User: The target is a HicB-like antitoxin domain-containing protein from an Acidobacteriota bacterium, and the binder is a nanobody.

Target sequence: MQLHAVQVPVSAPVLVECIFWPEDDAWKGASQELSLSVHGSNFEETKRNMEAALQIYIQSVLHNHKTRQRKRD

Starting nanobody: EVQLVESGGRLVRTGGSLRLSCAASGDTFSIYIVGWFRQAPGKEREVVAEIKWSDGGTTHADFVKGRFTISRDNAKNTVYLQMNSLKPEDTAVYYCAALLRKRSGFYIFHWGQGTQVTVSS

Backbone model:
């Protein structure tokens, strides 16, 4: 039996509830569920920063899952 | 908090190579993940590669397919992006970013200032 190991790309929209508010001359954003915060100069920039932070965070969750599977083995 | 300073962006010809550096200072002991992002004119910022601080695990976006490699220098708190076989579509501002994990369990995200890479035909 010959195994075929390939990388399968996945693209799925993920919705994360976030709150945004102005603070002094800047903006803040937070995901309470994930204990994650970002800042920016305006709402649109802060929202884009949250998107970037979530993207990195989600990748780390997948990496941690793979590491946990190796330790079990 | 943490300061990130990118360097190394410049004009290169198609097929050329370039190494970007991201020097971190300040609260570097809280670093959890460092990533490279890029933003081409008129496009959204997209992740290129990331490296996890605890085990050095890396992830690269499919569109760089072995052309780009993220790495770090443990002694210098510096992350690198080695870019080979450069194409005009790699033209963008490249940003270093760090996700910090504080002892309290909170995550905080920081950008660098960006460095321009231009690939001419």
């Amino acid at each position: 039996m010959q195994l075929h190991a390939v990388q399968v790309p996945v693209s799925a929209p993920v919705l994360v509830e976030c709150i945004f508010w102005p603070e002094d001359d800047a903006w803040k954003g937070a995901s309470q569920e994930l204990s994650l915060s970002v800042h920016g100069s305006n709402f649109e920039e802060t929202k884009r920063n949250m998107e970037a932070a979530l993207q990195i965070y989600i990748q780390s969750v997948l990496h941690n899952h793979k590491t946990r599977q190796r330790k079990r083995d | 908090e943490v300061q990130l300073v990118e360097s190394g962006g410049r004009l290169v010809r198609t097929g050329g190579s370039l190494r970007l550096s991201c020097a971190a200072s300040g609260d570097t002991f809280s670093i959890y993940i460092v990533g490279w992002f890029r933003q081409a004119p008129g496009k959204e910022r997209e992740v290129v590669a990331e490296i996890k601080w605890s085990d050095g695990g890396t992830t690269h976006a499919d569109f760089v397919k072995g052309r780009f490699t993220i790495s770090r220098d443990n002694a210098k708190n510096t992350v690198y992006l080695q870019m080979n076989s450069l194409k005009p579509e790699d033209t963008a501002v490249y940003y270093c970013a760090a996700l910090l994990r504080k002892r309290s369990g909170f995550y905080i995200f920081h950008w660098g200032q960006g460095t321009q890479v231009t690939v001419s035909s």

Where do they meet?

Advisor: The site combines a target strand around Ser35 to Val38 with a helical surface from about Asn49 to Asn64. The nanobody's CDR3 pairs with the strand, while all three CDRs and several framework residues meet the helical surface. Numbering runs sequentially along each chain, without an antibody scheme. All structures and outcomes here are computed predictions, with no experimental measurement behind them.

User: What does p.Phe109Gly do to the nanobody?

Advisor: It is inferior by the score to the parent, meaning the best design so far. In CDR3, Phe109 forms a backbone hydrogen bond with target Ser37 and rests against Val38, Ala52, Ala53 and Ile56. The variant has no reliable pose, but glycine probably leaves that hydrophobic patch uncovered.

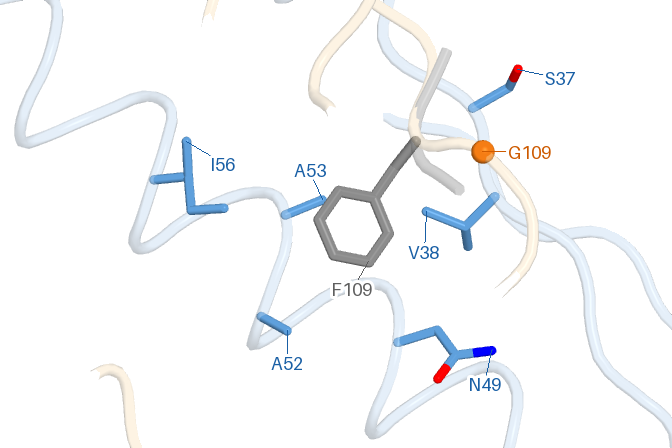
The p.Phe109Gly change is overlaid on the parent's pose, with old in gray, new in orange and target residues, including Val38, Ala52 and Ile56, in blue. The close-ups each come from a single predicted structure, whose polar contacts are dashed; only those that persist from model to model count as bonds in the text.

User: And p.Leu99Met + p.Tyr107Thr?

Advisor: This variant is far inferior by the score. In the parent's CDR3, Leu99 touches target Ile56 and Tyr57, while Tyr107 lies against Leu36 and Tyr57 and pairs its backbone with Ser35 and Ser37. The new contacts are uncertain, and neither change can be blamed alone.

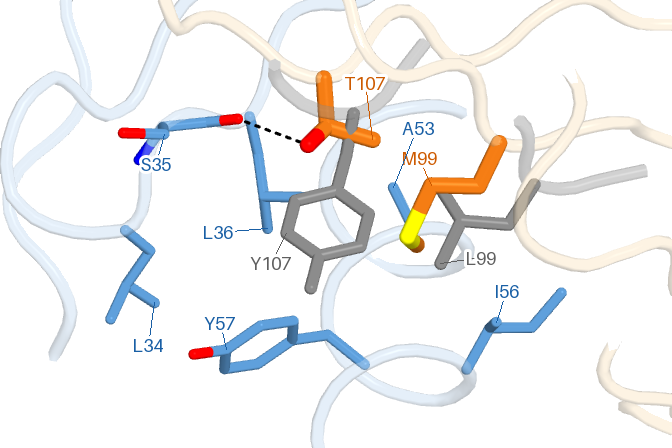
The p.Leu99Met + p.Tyr107Thr changes appear with target Leu36, Ile56 and Tyr57.

User: How does p.Tyr32Asp + p.Phe109Arg fare?

Advisor: By the score it is far inferior. Tyr32 in CDR1 contacts target Ser60 and hydrogen-bonds to Asn64 in the parent. No dependable arrangement emerges for the variant. Arginine's charge plausibly suits Phe109's nonpolar patch poorly, though the aspartate may also contribute.

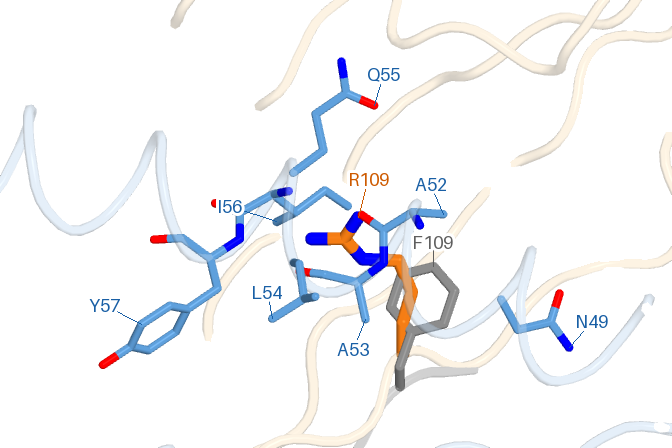
The p.Phe109Arg change is laid onto the parent's pose near target Ala52, Ala53 and Ile56.

User: What about p.Phe109Trp?

Advisor: It is far inferior by the score, and its placement is uncertain. Tryptophan is still aromatic, so the patch around target Val38 and Ile56 seems to select for size and shape as well.

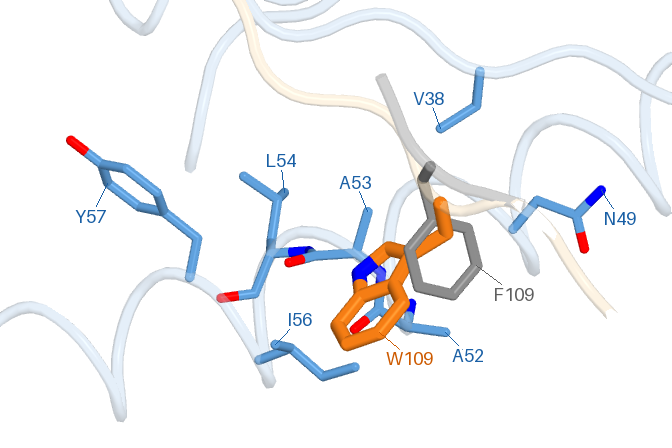
The p.Phe109Trp change is superimposed on the parent's pose beside target Val38, Ala53 and Ile56.

User: What happens with p.Lys52Arg?

Advisor: The score puts it about level, so the parent stays. Lys52 in CDR2 touches target His63 and hydrogen-bonds to Asn64. Arginine keeps both contacts and adds a bond to the Ser60 backbone. However, binder Tyr32 and Asp55 lose their bonds to target Asn64 and His63, so gains and losses may cancel.

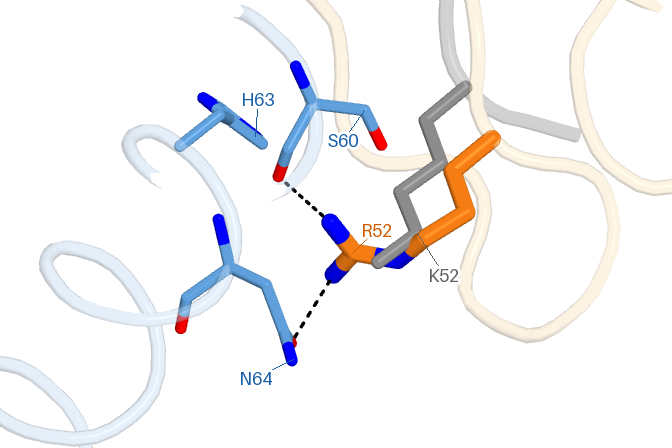
The p.Lys52Arg change is shown with target Ser60, His63 and Asn64.

User: And p.Phe106Leu + p.Tyr107Pro?

Advisor: That pair is far inferior by the score. The parent's Phe106 leans on target Ser35, next to Tyr107's strand pairing. Proline lacks a backbone amide hydrogen and could disrupt that pairing, but the variant cannot be placed confidently and the two effects are not separated.

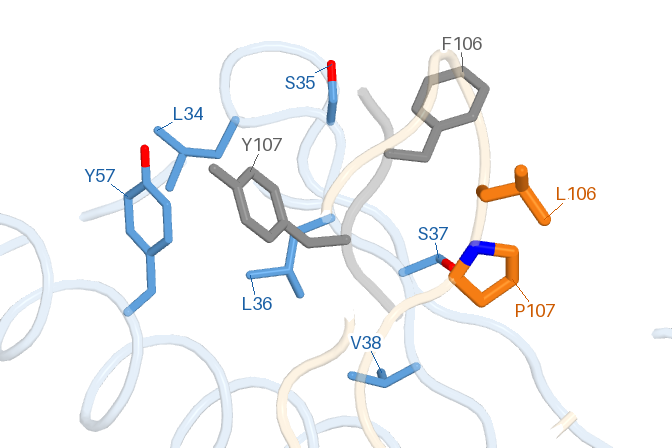
The p.Phe106Leu + p.Tyr107Pro changes are overlaid on the parent's pose along target Ser35, Leu36 and Ser37.

User: How about p.Leu99Asn?

Advisor: The result is far inferior by the score, with no trustworthy pose. Asparagine is close to leucine in size but polar, suggesting that target Ile56 and Tyr57 favor a hydrophobic partner here.

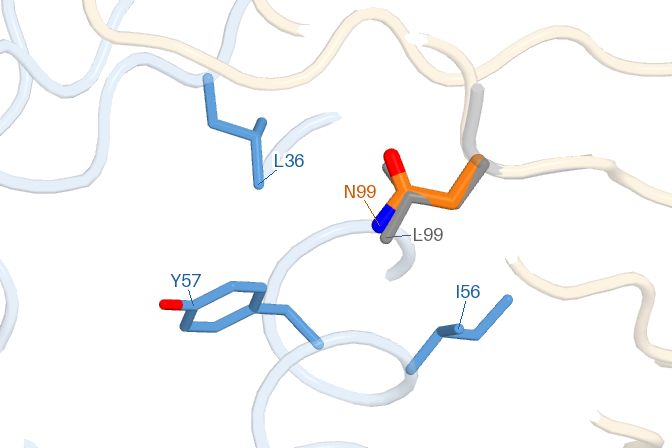
The p.Leu99Asn change is laid onto the parent's pose near target Leu36, Ile56 and Tyr57.

User: What does p.Gly57Ser + p.Phe109Ala give?

Advisor: A variant that is inferior by the score. Gly57 in CDR2 only grazes target His63, whereas Phe109 spans strand and helix. Losing the ring is the likelier cause, although this pair does not isolate it and the new geometry is unresolved.

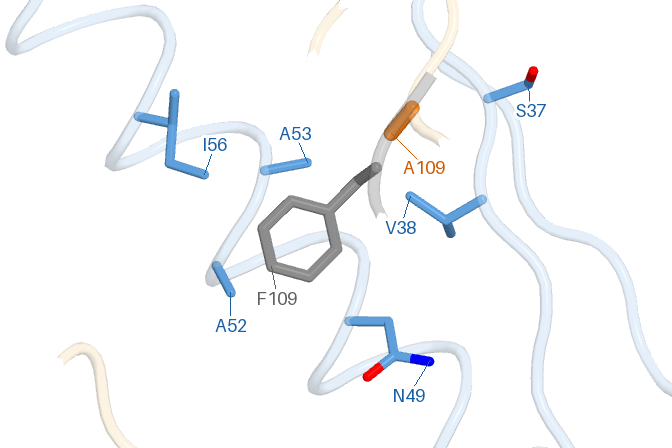
The p.Phe109Ala change appears with target Val38, Ala52 and Ile56.

User: And p.Tyr32Leu + p.Tyr107Asp?

Advisor: By the score, this is far inferior. Leucine cannot reproduce Tyr32's side-chain hydrogen bonding, and aspartate would bring charge beside target Leu36 and Tyr57. Either could matter, and there is no reliable pose to check.

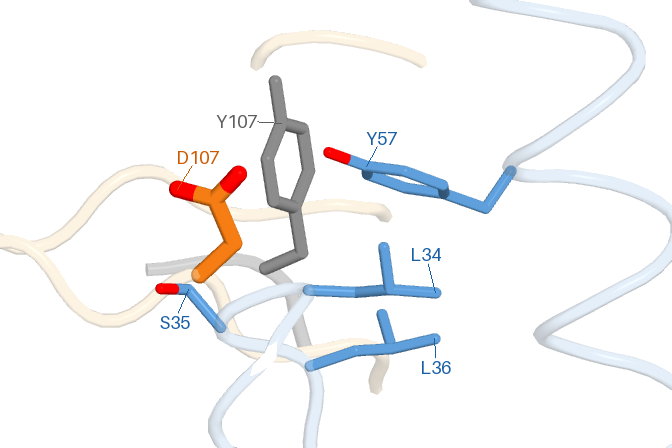
The p.Tyr107Asp change is shown beside target Ser35, Leu36 and Tyr57.

User: What about p.Tyr107Asn + p.Phe109Val?

Advisor: It is far inferior by the score. Together the changes remove the rings covering target Leu36, Tyr57, Val38 and Ile56. Lost hydrophobic packing is a reasonable inference, though the variant's contacts are unclear.

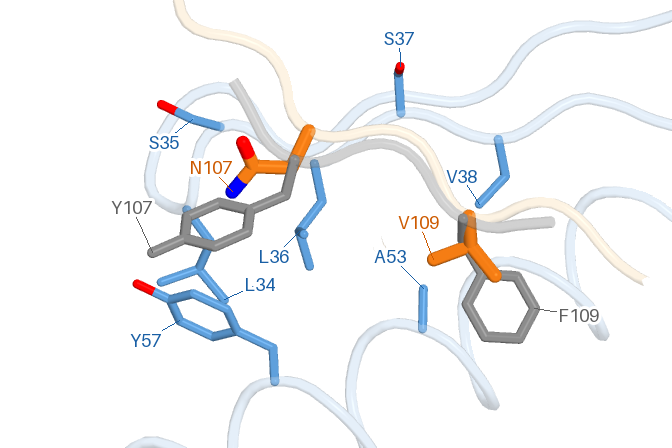
The p.Tyr107Asn + p.Phe109Val changes appear with target Leu36, Val38 and Tyr57.

User: How does p.Glu50Gln fare?

Advisor: It is superior by the score and becomes the parent. Glu50 in CDR2 rests against target Gln59, whereas Gln50 contacts Ile56 and hydrogen-bonds to its backbone. The neutral amide can donate a bond to a carbonyl, which charged glutamate cannot, and is probably easier to bury.

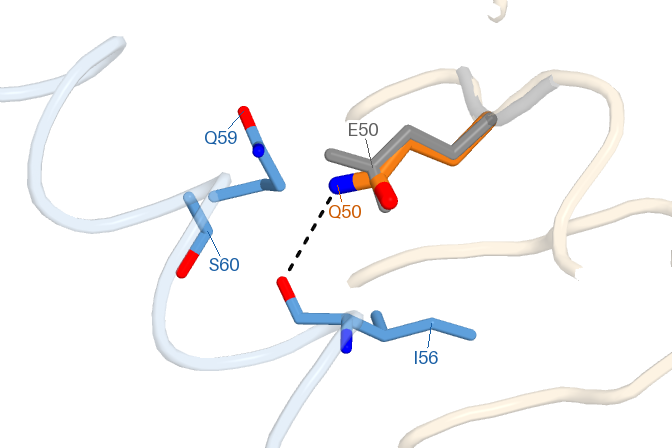
The p.Glu50Gln change is shown with target Ile56, Gln59 and Ser60.

User: On that parent, what does p.Phe109Ala do?

Advisor: The variant is far inferior by the score and lacks a dependable pose. This time alanine is the only change, and its methyl group seems too small to replace the ring against target Val38, Ala52, Ala53 and Ile56.

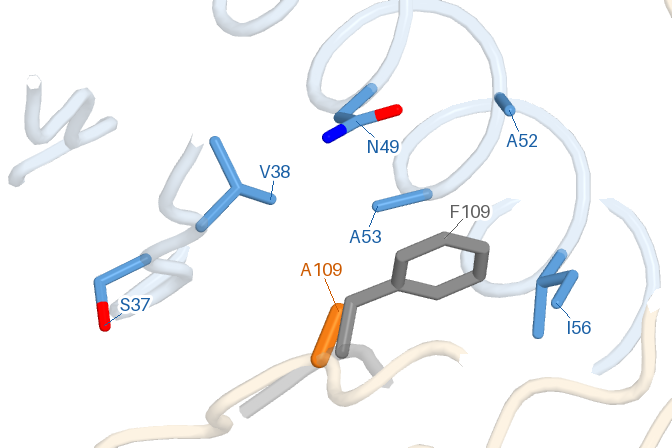
The p.Phe109Ala change is drawn among target Val38, Ala52, Ala53 and Ile56.

User: And p.Lys52Asn?

Advisor: By the score it is superior, so Asn52 is carried forward with Gln50. Like lysine, it touches target His63 and hydrogen-bonds to Asn64, while binder Gln50 and Thr59 gain contact with target Gln59. The shorter, neutral side chain may let CDR2 settle closer to the helix.

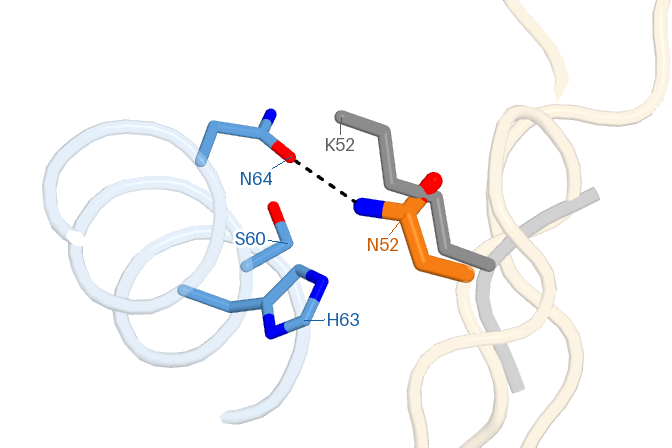
The p.Lys52Asn change appears beside target Ser60, His63 and Asn64.

User: What happens with p.Asn52Tyr?

Advisor: That is far inferior by the score. Tyrosine lies against target Ser60 and His63 but drops the bond to Asn64. Binder Gln50 also loses its bond to target Ile56 and its contact with Gln59, and framework Val47 leaves target Gln55. The bulky ring may be displacing the binder.

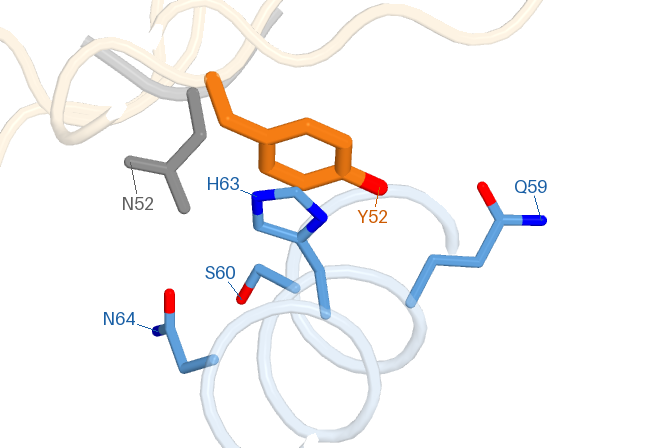
The p.Asn52Tyr change is shown with target Gln59, Ser60, His63 and Asn64.

User: How about p.Phe109Lys?

Advisor: Lysine makes the design far inferior by the score, and its position is uncertain. A flexible, charged chain is presumably a poor substitute for the ring on target Val38 and Ile56.

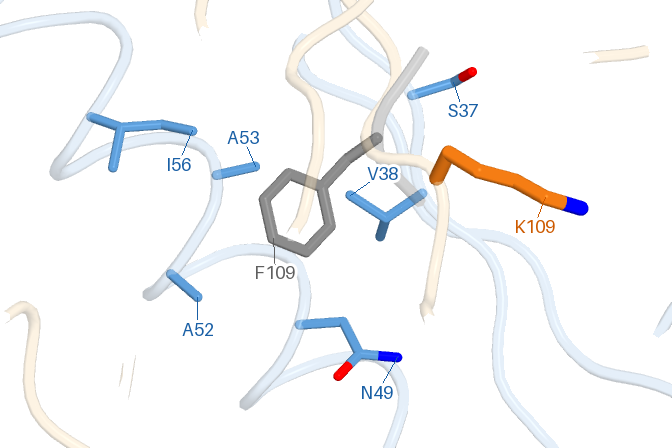
The p.Phe109Lys change is overlaid on the parent's pose near target Val38, Ala52 and Ile56.

User: And p.Gly105Ser + p.Tyr107Leu?

Advisor: This pair is superior by the score, and both changes join the parent. Ser105, like glycine, only brushes target Ser35. Leu107 keeps the strand pairing and the contacts with target Leu36 and Tyr57, and adds a hydrogen bond from its backbone to Ser37, although binder Tyr32 loses its bond to target Asn64. A ring thus appears unnecessary at 107, but neither change can take sole credit.

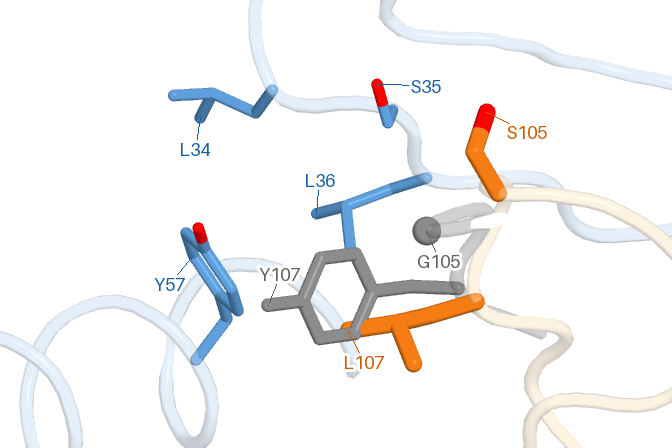
The p.Gly105Ser + p.Tyr107Leu changes appear with target Ser35, Leu36 and Tyr57.

User: What does p.Ile33Tyr + p.Asn52Asp do?

Advisor: It is far inferior by the score. In CDR1, Tyr33 keeps isoleucine's contacts with target Ile56 and Ser60 and also reaches His63. Asp52 hydrogen-bonds to His63 but gives up the Ser60 contact that Asn52 has in this parent. Binder Tyr32, Val47 and Thr59 lose contact with target Tyr57, Gln55 and Gln59, respectively, so added bulk or charge may unsettle the wider fit.

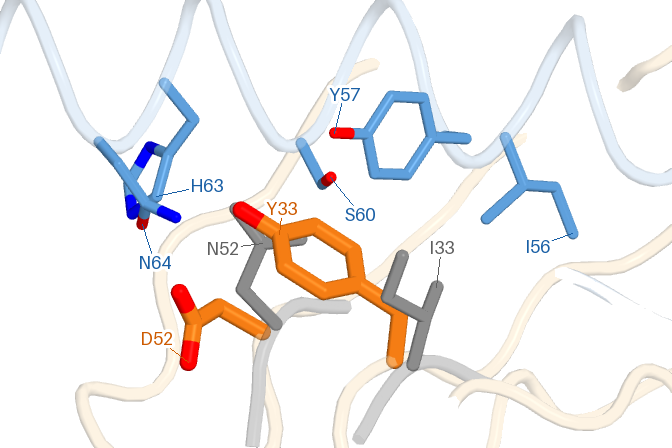
The p.Ile33Tyr + p.Asn52Asp changes are shown with target Ile56, Ser60 and His63.

User: Which design is best overall?

Advisor: The one carrying p.Glu50Gln + p.Lys52Asn + p.Gly105Ser + p.Tyr107Leu. It is far superior to the start by the score, and its interface is confidently predicted.

Final nanobody: EVQLVESGGRLVRTGGSLRLSCAASGDTFSIYIVGWFRQAPGKEREVVAQINWSDGGTTHADFVKGRFTISRDNAKNTVYLQMNSLKPEDTAVYYCAALLRKRSSFLIFHWGQGTQVTVSS

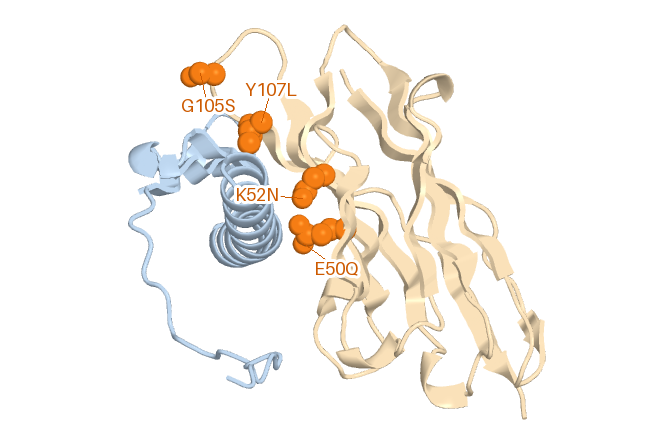
The whole final complex shows the target in pale blue and the binder in pale orange, with side chains that differ from the start as orange spheres.

User: What does this target want from a binder?

Advisor: The predictions favor a CDR3 that pairs its backbone with target Ser35 and Ser37 while covering the hydrophobic surface between strand and helix. That means phenylalanine at binder position 109, leucine at 99 and a hydrophobic residue at 107, where the best design has leucine alongside Ser105. Binder Ile33, Phe37, Val47 and Trp111 add contacts along the helix, though none is varied alone.

In CDR2, the predictions favor neutral amides: Gln50 to bond with the target's Ile56 backbone, and a compact Asn52 near target Ser60 and His63. They argue against shrinking, enlarging or charging position 109, and against asparagine at 99 or tyrosine at 52. Proline or small polar residues at 107, tyrosine at 33 and aspartate at 52 also look risky, although that evidence comes only from paired changes.